The starting design is a 70-residue minibinder that lays two helices against a lipocalin-like domain-containing protein from Dyadobacter.

Target: MKITHYATRSLYAMLLAMALIVAACKDDKEPDAEPLDNNPIVGTWQLTAITPEPGAPPIGNIEQIKAVVPCIFEMKLTFNANNTIATADCPVAVTAIGTLVPVGTNAKWKVNGDKLTLTEGSNSEEFKITQTQTDLTVVVNTNTDTTKPPVNALLIFKRV

Starting design: QEEESEDEREAKRRVREEALATVDRAIKIIEELEEEKKKGGEDEEEIERLIQLIKRIAPAAAVKALLLQQ

Computed backbone of the complex, before any changes:
């Protein structure tokens, strides 16, 4: 019994060693994958509200934006661990919100403290954010005239 | 090589139609807001800021509709 056991284990060890040698072929074929980002923003978020920033100049009845884009609060963003962004539900909202924050592009995200940076090629934009495990708020400037003070609004998301 | 399926073509048509409808709704709402602004109430600057926000976001939908043209 013991002799049969050892002979069998020796055979499996040689077969495993040969398999390991083949599997240990160096991977000069492909570089290592880039590190994954574990920032809490990773995941899927649904746009739930647009409100004036407290203390900012009022923007009138912002709820009328829903009358322009009825599906706007179905819109979802996914921040992937590889620093890419996916969008879903309500393509016209993605395009519309994209004029405030470029989430419908090939931009890569990076979070450092309370700042979200979106970079596409040589173009970067930075946005102040607040996040918890369930809530994400992105501060956007609705004013396109750079000679005037910003008119900030909040894009309010919930994790889904 | 692969032809676009009828389902995919229909989905693009729906997005294009919704984008054009978005512009039409924006035009109507802007006209209503301009009329409200003409009344000269204390909300004039607030209304103008909302008009400008709608003018910023709605043309992006028009570009989307043009890019999805068949």

All structures and binding outcomes here are computed predictions, not assay results.

The binder's first helix rests against target Ala67, Val68, Pro70, Pro91 and Val92. Its second runs from the target's Pro57–Asn61 loop across Ile65 and Leu100 to Thr95, also reaching the target's Asn141–Thr144 loop. Each step makes two substitutions in the incumbent, the best binder so far.

## Step 1

Do phenylalanine in place of Leu50 and lysine in place of Arg56 push affinity up or down?

Prediction: Neither, it seems; the starting design stays. Phe50 adds contacts with target Gly60, Ile62 and Ile65. Lys56 keeps a hydrogen bond to the target backbone at Asn141, but trades those at Thr99 and Thr142 for Asn143. Gains and losses may cancel.

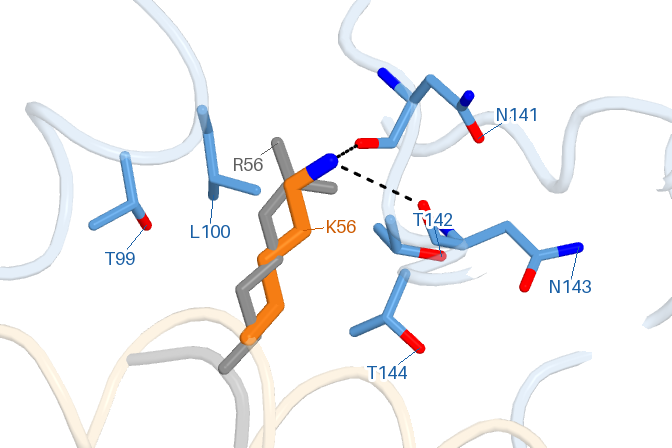
Lysine (new, orange) in place of Arg56 (old, gray), with target Thr99, Leu100 and Asn141–Thr144 (blue). Here and below, any dashes link polar atoms that lie close in one sampled model; only those that persist from model to model count as bonds in the text.

## Step 2

Do valine in place of Ile29 and asparagine in place of Ile57 make the binder stick better?

Prediction: No, far worse. No reliable bound arrangement emerges. Ile29 met target Ala67 and Val68, and Ile57 met target Ile65 and Ala96, a nonpolar patch that probably suits asparagine poorly.

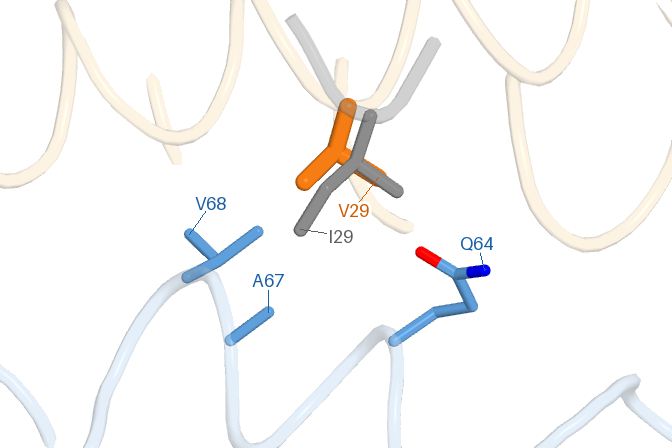
Valine in place of Ile29, with target Gln64, Ala67 and Val68.

## Step 3

Would lysine in place of Arg56 and isoleucine in place of Ala61 give a better binder?

Prediction: Yes, and it becomes the incumbent. Ile61 rests against target Thr95, which alanine only grazed. Lys56 loses arginine's hydrogen bonds but lies along target Thr99, Leu100, Thr142 and Thr144. Fuller packing may help, though neither substitution can be credited alone.

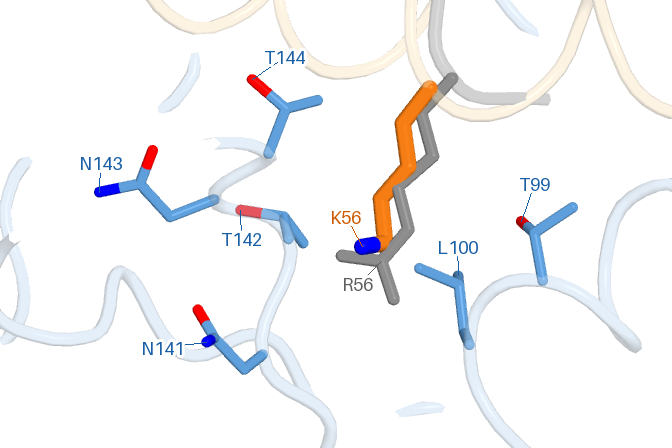
Lysine in place of Arg56, with target Thr99, Leu100 and Asn141–Thr144.

## Step 4

Is complex formation favored or disfavored by isoleucine in place of Glu46 and valine in place of Ile57?

Prediction: Disfavored. Ile46 loses the backbone hydrogen bond with target Gly60. Val57 still meets target Ala96, but neighboring binder residues lose contacts with target Ile59, Ile62 and Val68, suggesting a looser fit.

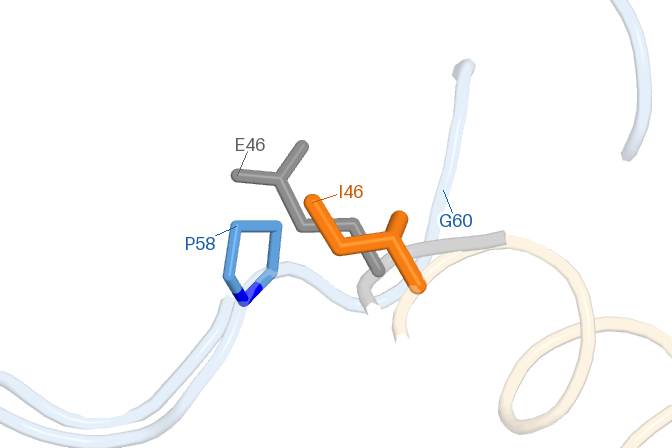
Isoleucine in place of Glu46, with target Pro58 and Gly60.

## Step 5

Any binding penalty from isoleucine in place of Arg49 and threonine in place of Lys56?

Prediction: Yes, a penalty. Ile49 keeps arginine's packing, but its side chain cannot hydrogen-bond to target Pro58. The short Thr56 reaches only target Thr144. Either loss could contribute.

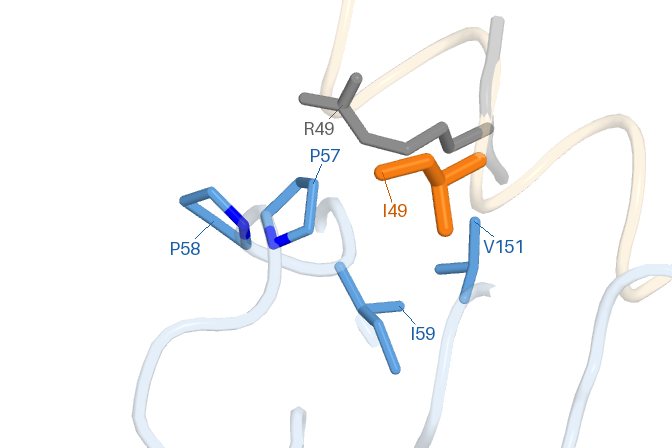
Isoleucine in place of Arg49, with target Pro57–Ile59 and Val151.

## Step 6

Does affinity go up or down with isoleucine in place of Val15 and glutamine in place of Leu50?

Prediction: Sharply down. Ile15 loses target Pro91. Gln50 hydrogen-bonds to target Ile59, Asn61 and Gln64 but gives up some of leucine's packing. The new bonds may not repay the cost of stripping water from an amide.

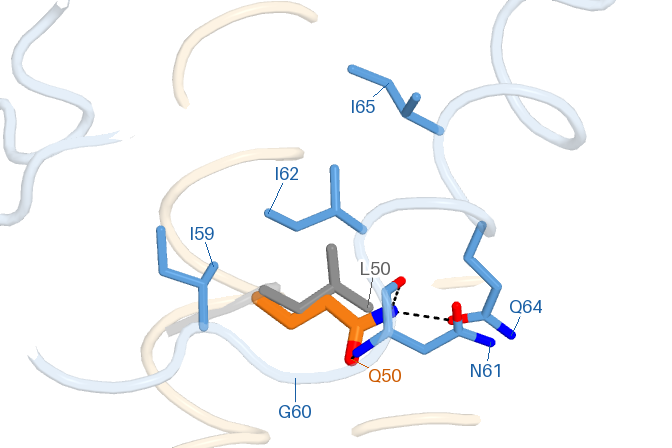
Glutamine in place of Leu50, with target Ile59, Asn61 and Gln64.

## Step 7

Do leucine in place of Glu18 and arginine in place of Lys64 improve the binder's hold?

Prediction: No, binding is far worse. The original residues touched target Val92 and Thr95, respectively. The variant cannot be placed reliably, leaving the cause unclear.

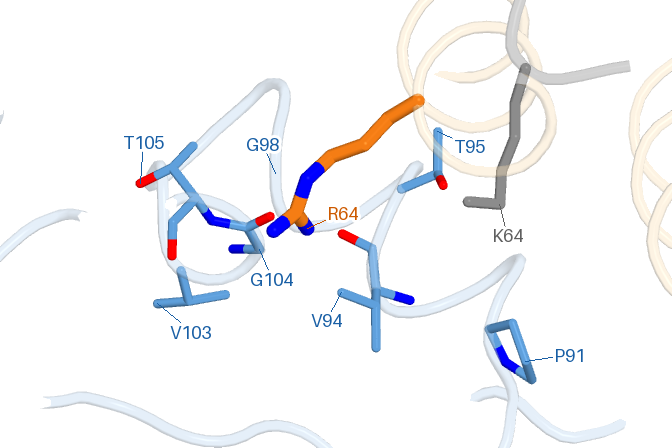
Arginine in place of Lys64, overlaid on the earlier pose, with target Pro91, Val94 and Thr95.

## Step 8

Would ordering leucine in place of both Val15 and Arg25 yield a better binder?

Prediction: No, a far worse one, with no dependable pose. Val15 met target Pro91, while Arg25 hydrogen-bonded to the backbone of target Ala67 and Val68. Leucine's side chain cannot make those bonds, so an anchor may be lost.

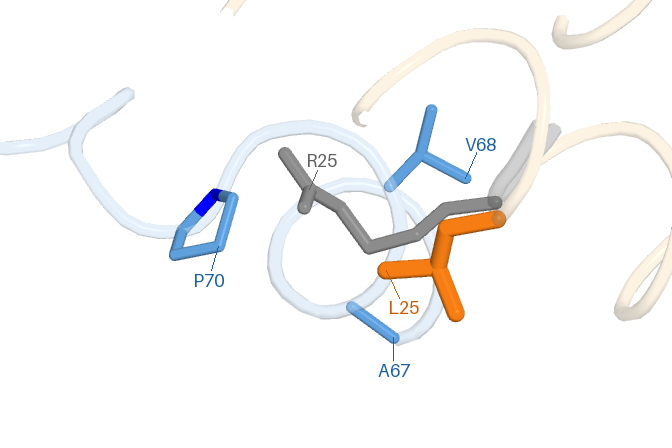
Leucine in place of Arg25, overlaid on the earlier pose, with target Ala67, Val68 and Pro70.

## Step 9

Do tyrosine in place of Glu18 and asparagine in place of Leu33 favor or disfavor the complex?

Prediction: They strongly disfavor it, and its geometry becomes uncertain. Glu18 lay against target Val92, and Leu33 only brushed target Gln64. These modest contacts do not explain so large a drop.

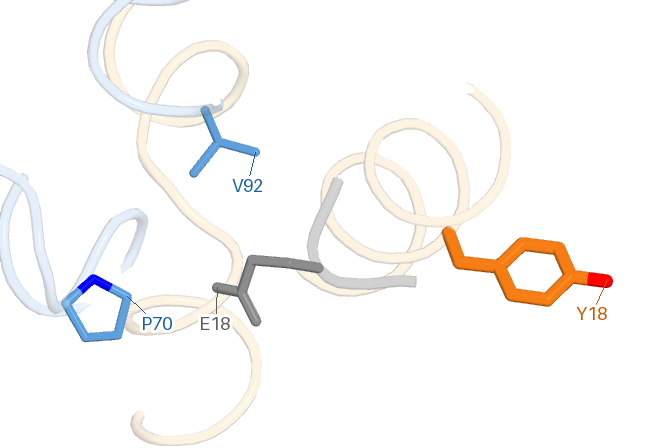
Tyrosine in place of Glu18, overlaid on the earlier pose, with target Pro70 and Val92.

## Step 10

Any cost to binding from threonine in place of both Ile29 and Lys56?

Prediction: Yes, a cost. Thr29 keeps target Val68 but loses Ala67, and Thr56 again retains only target Thr144. The shorter side chains probably leave both patches less well covered.

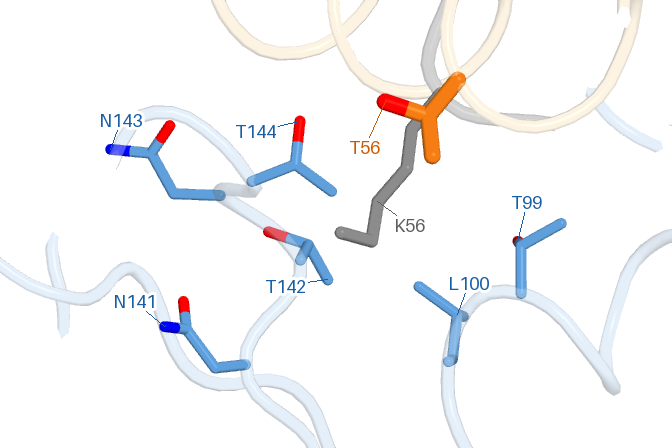
Threonine in place of Lys56, with target Thr99, Leu100 and Asn141–Thr144.

## Step 11

Which way do valine in place of Ile29 and tyrosine in place of Glu46 move affinity?

Prediction: Neither way, apparently; the incumbent stays. Val29 loses target Ala67 but keeps Val68. Tyr46 preserves the contact with target Pro58 and the bond to target Gly60, which uses only backbone atoms and so needs no glutamate.

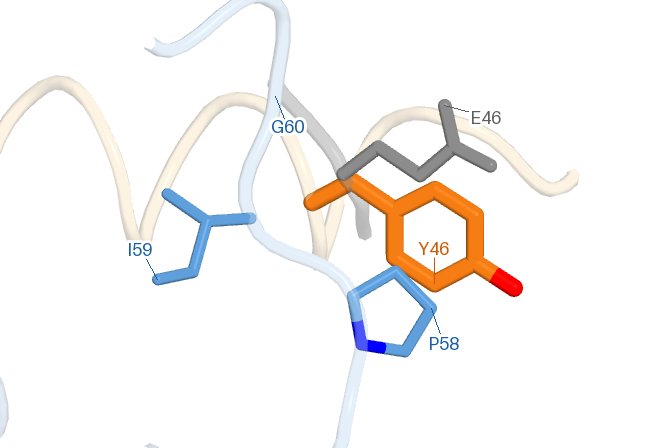
Tyrosine in place of Glu46, with target Pro58–Gly60.

## Step 12

Does the binder stick better with glutamine in place of Leu50 and arginine in place of Lys56?

Prediction: No, binding worsens. Arg56 regains hydrogen bonds to the target backbone at Thr99, Asn141 and Thr142. Gln50 bonds to target Asn61 and Gln64 but leaves target Ile59, a hydrophobic contact that may matter more.

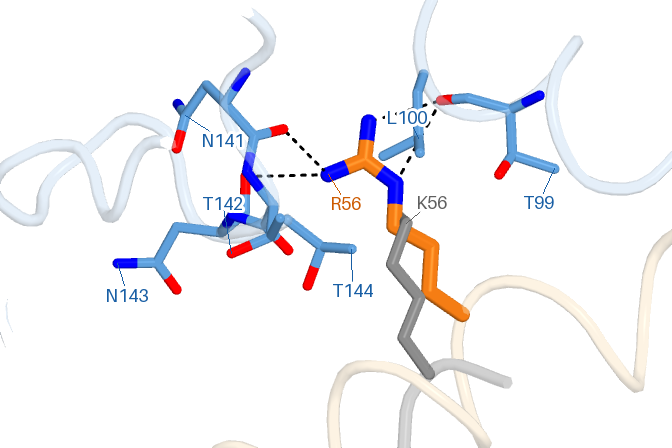
Arginine in place of Lys56, with target Thr99, Leu100 and Asn141–Thr144.

## Step 13

Would valine in place of Thr22 and threonine in place of Ile61 make a better binder?

Prediction: No, an equivalent one; the incumbent stays. Val22 shifts from target Val68 to Val69 and Val92, and Thr61 still meets target Thr95. Both remain beta-branched, so shape may count more than polarity here.

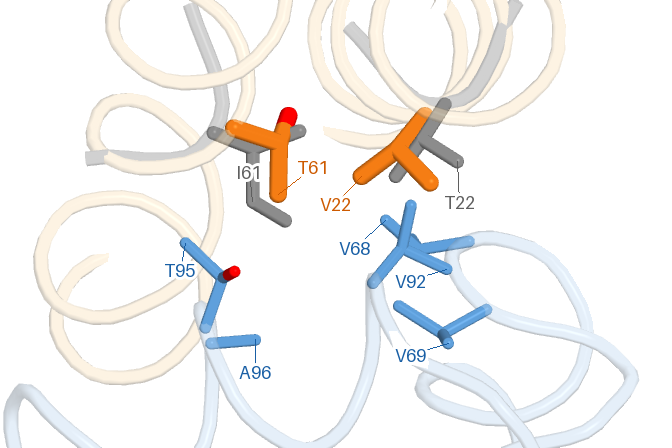
Valine in place of Thr22 and threonine in place of Ile61, with target Val68, Val69, Val92 and Thr95.

## Step 14

Is association favored or disfavored by lysine in place of Thr22 and glutamine in place of Arg49?

Prediction: Strongly disfavored, with no trustworthy placement. Thr22 touched target Val68, and Arg49 engaged target Pro57–Ile59 and Val151. A long, charged lysine may fit poorly beside valine, though glutamine could share the blame.

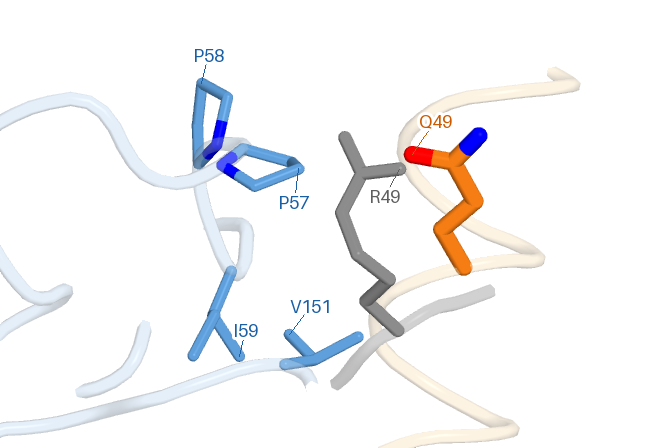
Glutamine in place of Arg49, overlaid on the earlier pose, with target Pro57–Ile59 and Val151.

## Step 15

Any binding penalty from lysine in place of Glu18 and phenylalanine in place of Arg49?

Prediction: Yes, a large one, and the pose is unresolved. Lysine reverses a charge beside target Val92, and phenylalanine cannot supply arginine's hydrogen bond to target Pro58. Either might be responsible.

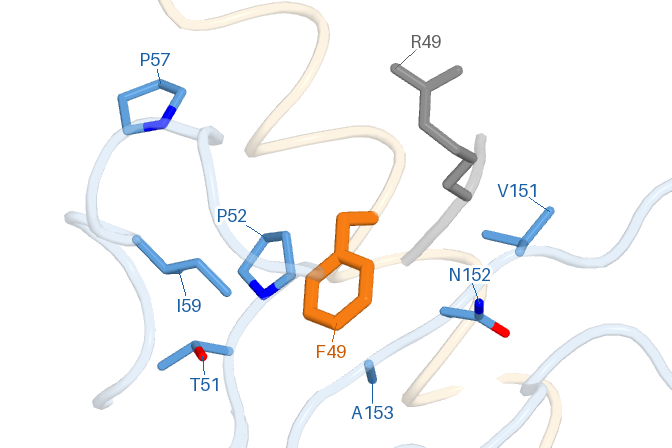
Phenylalanine in place of Arg49, with target Pro57, Ile59 and Val151.

## Step 16

Do serine in place of Thr22 and alanine in place of Ile61 send affinity up or down?

Prediction: Down. Ser22 keeps target Val68, but Ala61 only skims target Val92 and Thr95. Together with steps 3 and 13, this suggests that binder position 61 benefits from more bulk than alanine offers.

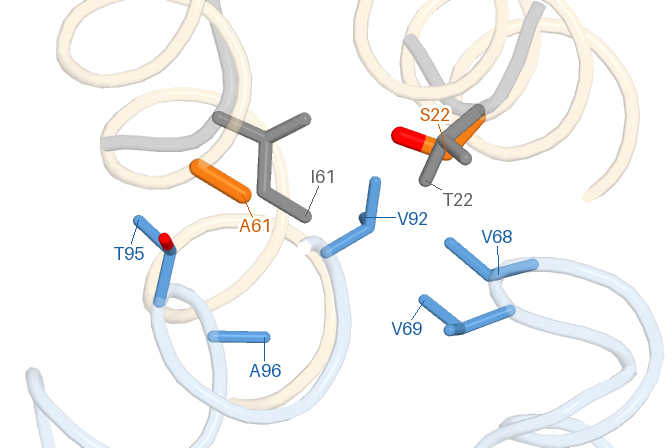
Serine in place of Thr22 and alanine in place of Ile61, with target Val68, Val92 and Thr95.

## Step 17

Do asparagine in place of Arg49 and leucine in place of Lys64 make the binder stick better?

Prediction: Yes, binding improves, making this the incumbent. Asn49 loses target Pro57 but preserves the hydrogen bond to target Pro58. Leu64 covers target Val92 as well as Thr95. Binder Thr22 and Ile61 also gain target Val92, with Ile61 leaving target Thr95. This largely nonpolar cluster may explain the gain, though neither substitution is tested alone.

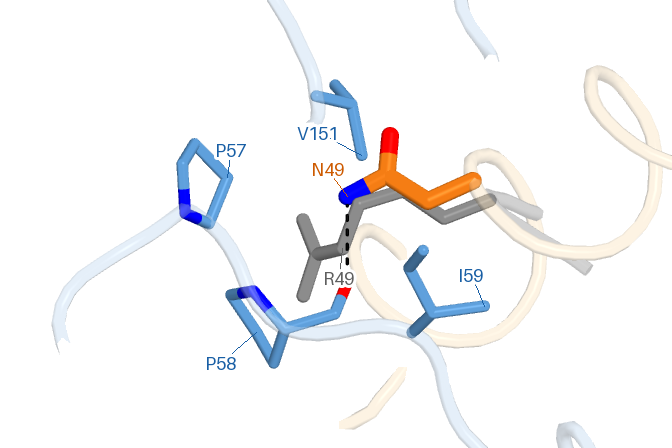
Asparagine in place of Arg49, with target Pro57–Ile59 and Val151.

## Step 18

Would aspartate in place of Glu46 and phenylalanine in place of Ile54 give a better binder?

Prediction: No, a comparable one; the incumbent stays. Asp46 keeps glutamate's contacts. Phe54 settles against target Gln64, Ile65 and Val68, but binder Ile29 loses target Ala67 and binder Leu53 loses target Ile65, perhaps offsetting that gain.

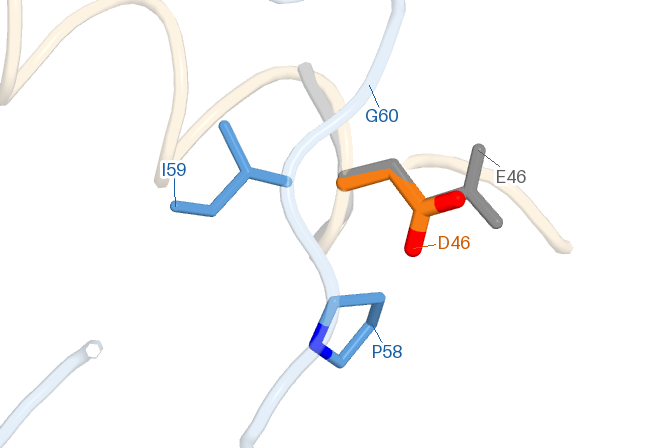
Aspartate in place of Glu46, with target Pro58–Gly60.

## What the predictions favor

The best design comes from step 17. It carries Asn49, Lys56, Ile61 and Leu64, has a confidently modelled interface, and is predicted to bind far better than the start.

Final design: QEEESEDEREAKRRVREEALATVDRAIKIIEELEEEKKKGGEDEEEIENLIQLIKKIAPAIAVLALLLQQ

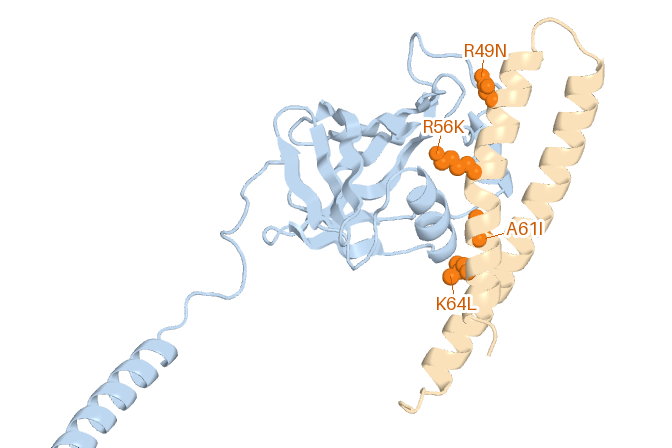
The final complex, with the target pale blue, the binder pale orange and side chains that differ from the start as orange spheres.

Because substitutions come in pairs, preferences at single positions are inferences. The predictions favor a nonpolar face on the binder's second helix: Leu50, Leu53 and Ile57 over target Ile59, Ile62, Ile65, Ala96 and Leu100, then a branched residue at 61 and leucine at 64 around target Val92 and Thr95.

They also favor hydrogen bonds to the target backbone, from Arg25 to target Ala67 and Val68, Asn49 to target Pro58, and the main chain of position 46 to target Gly60. Position 56 seems to need the reach of lysine or arginine. On the first helix, Val15 and Glu18 are best retained, with compact threonine or valine at 22 and isoleucine or valine at 29.

The predictions argue against polar amides at binder positions 50 and 57, threonine at 56, alanine at 61, lysine at 22, and nonpolar side chains at 25 or 49. Extra contacts or hydrogen bonds do not by themselves ensure better predicted binding, especially when existing hydrophobic packing is lost.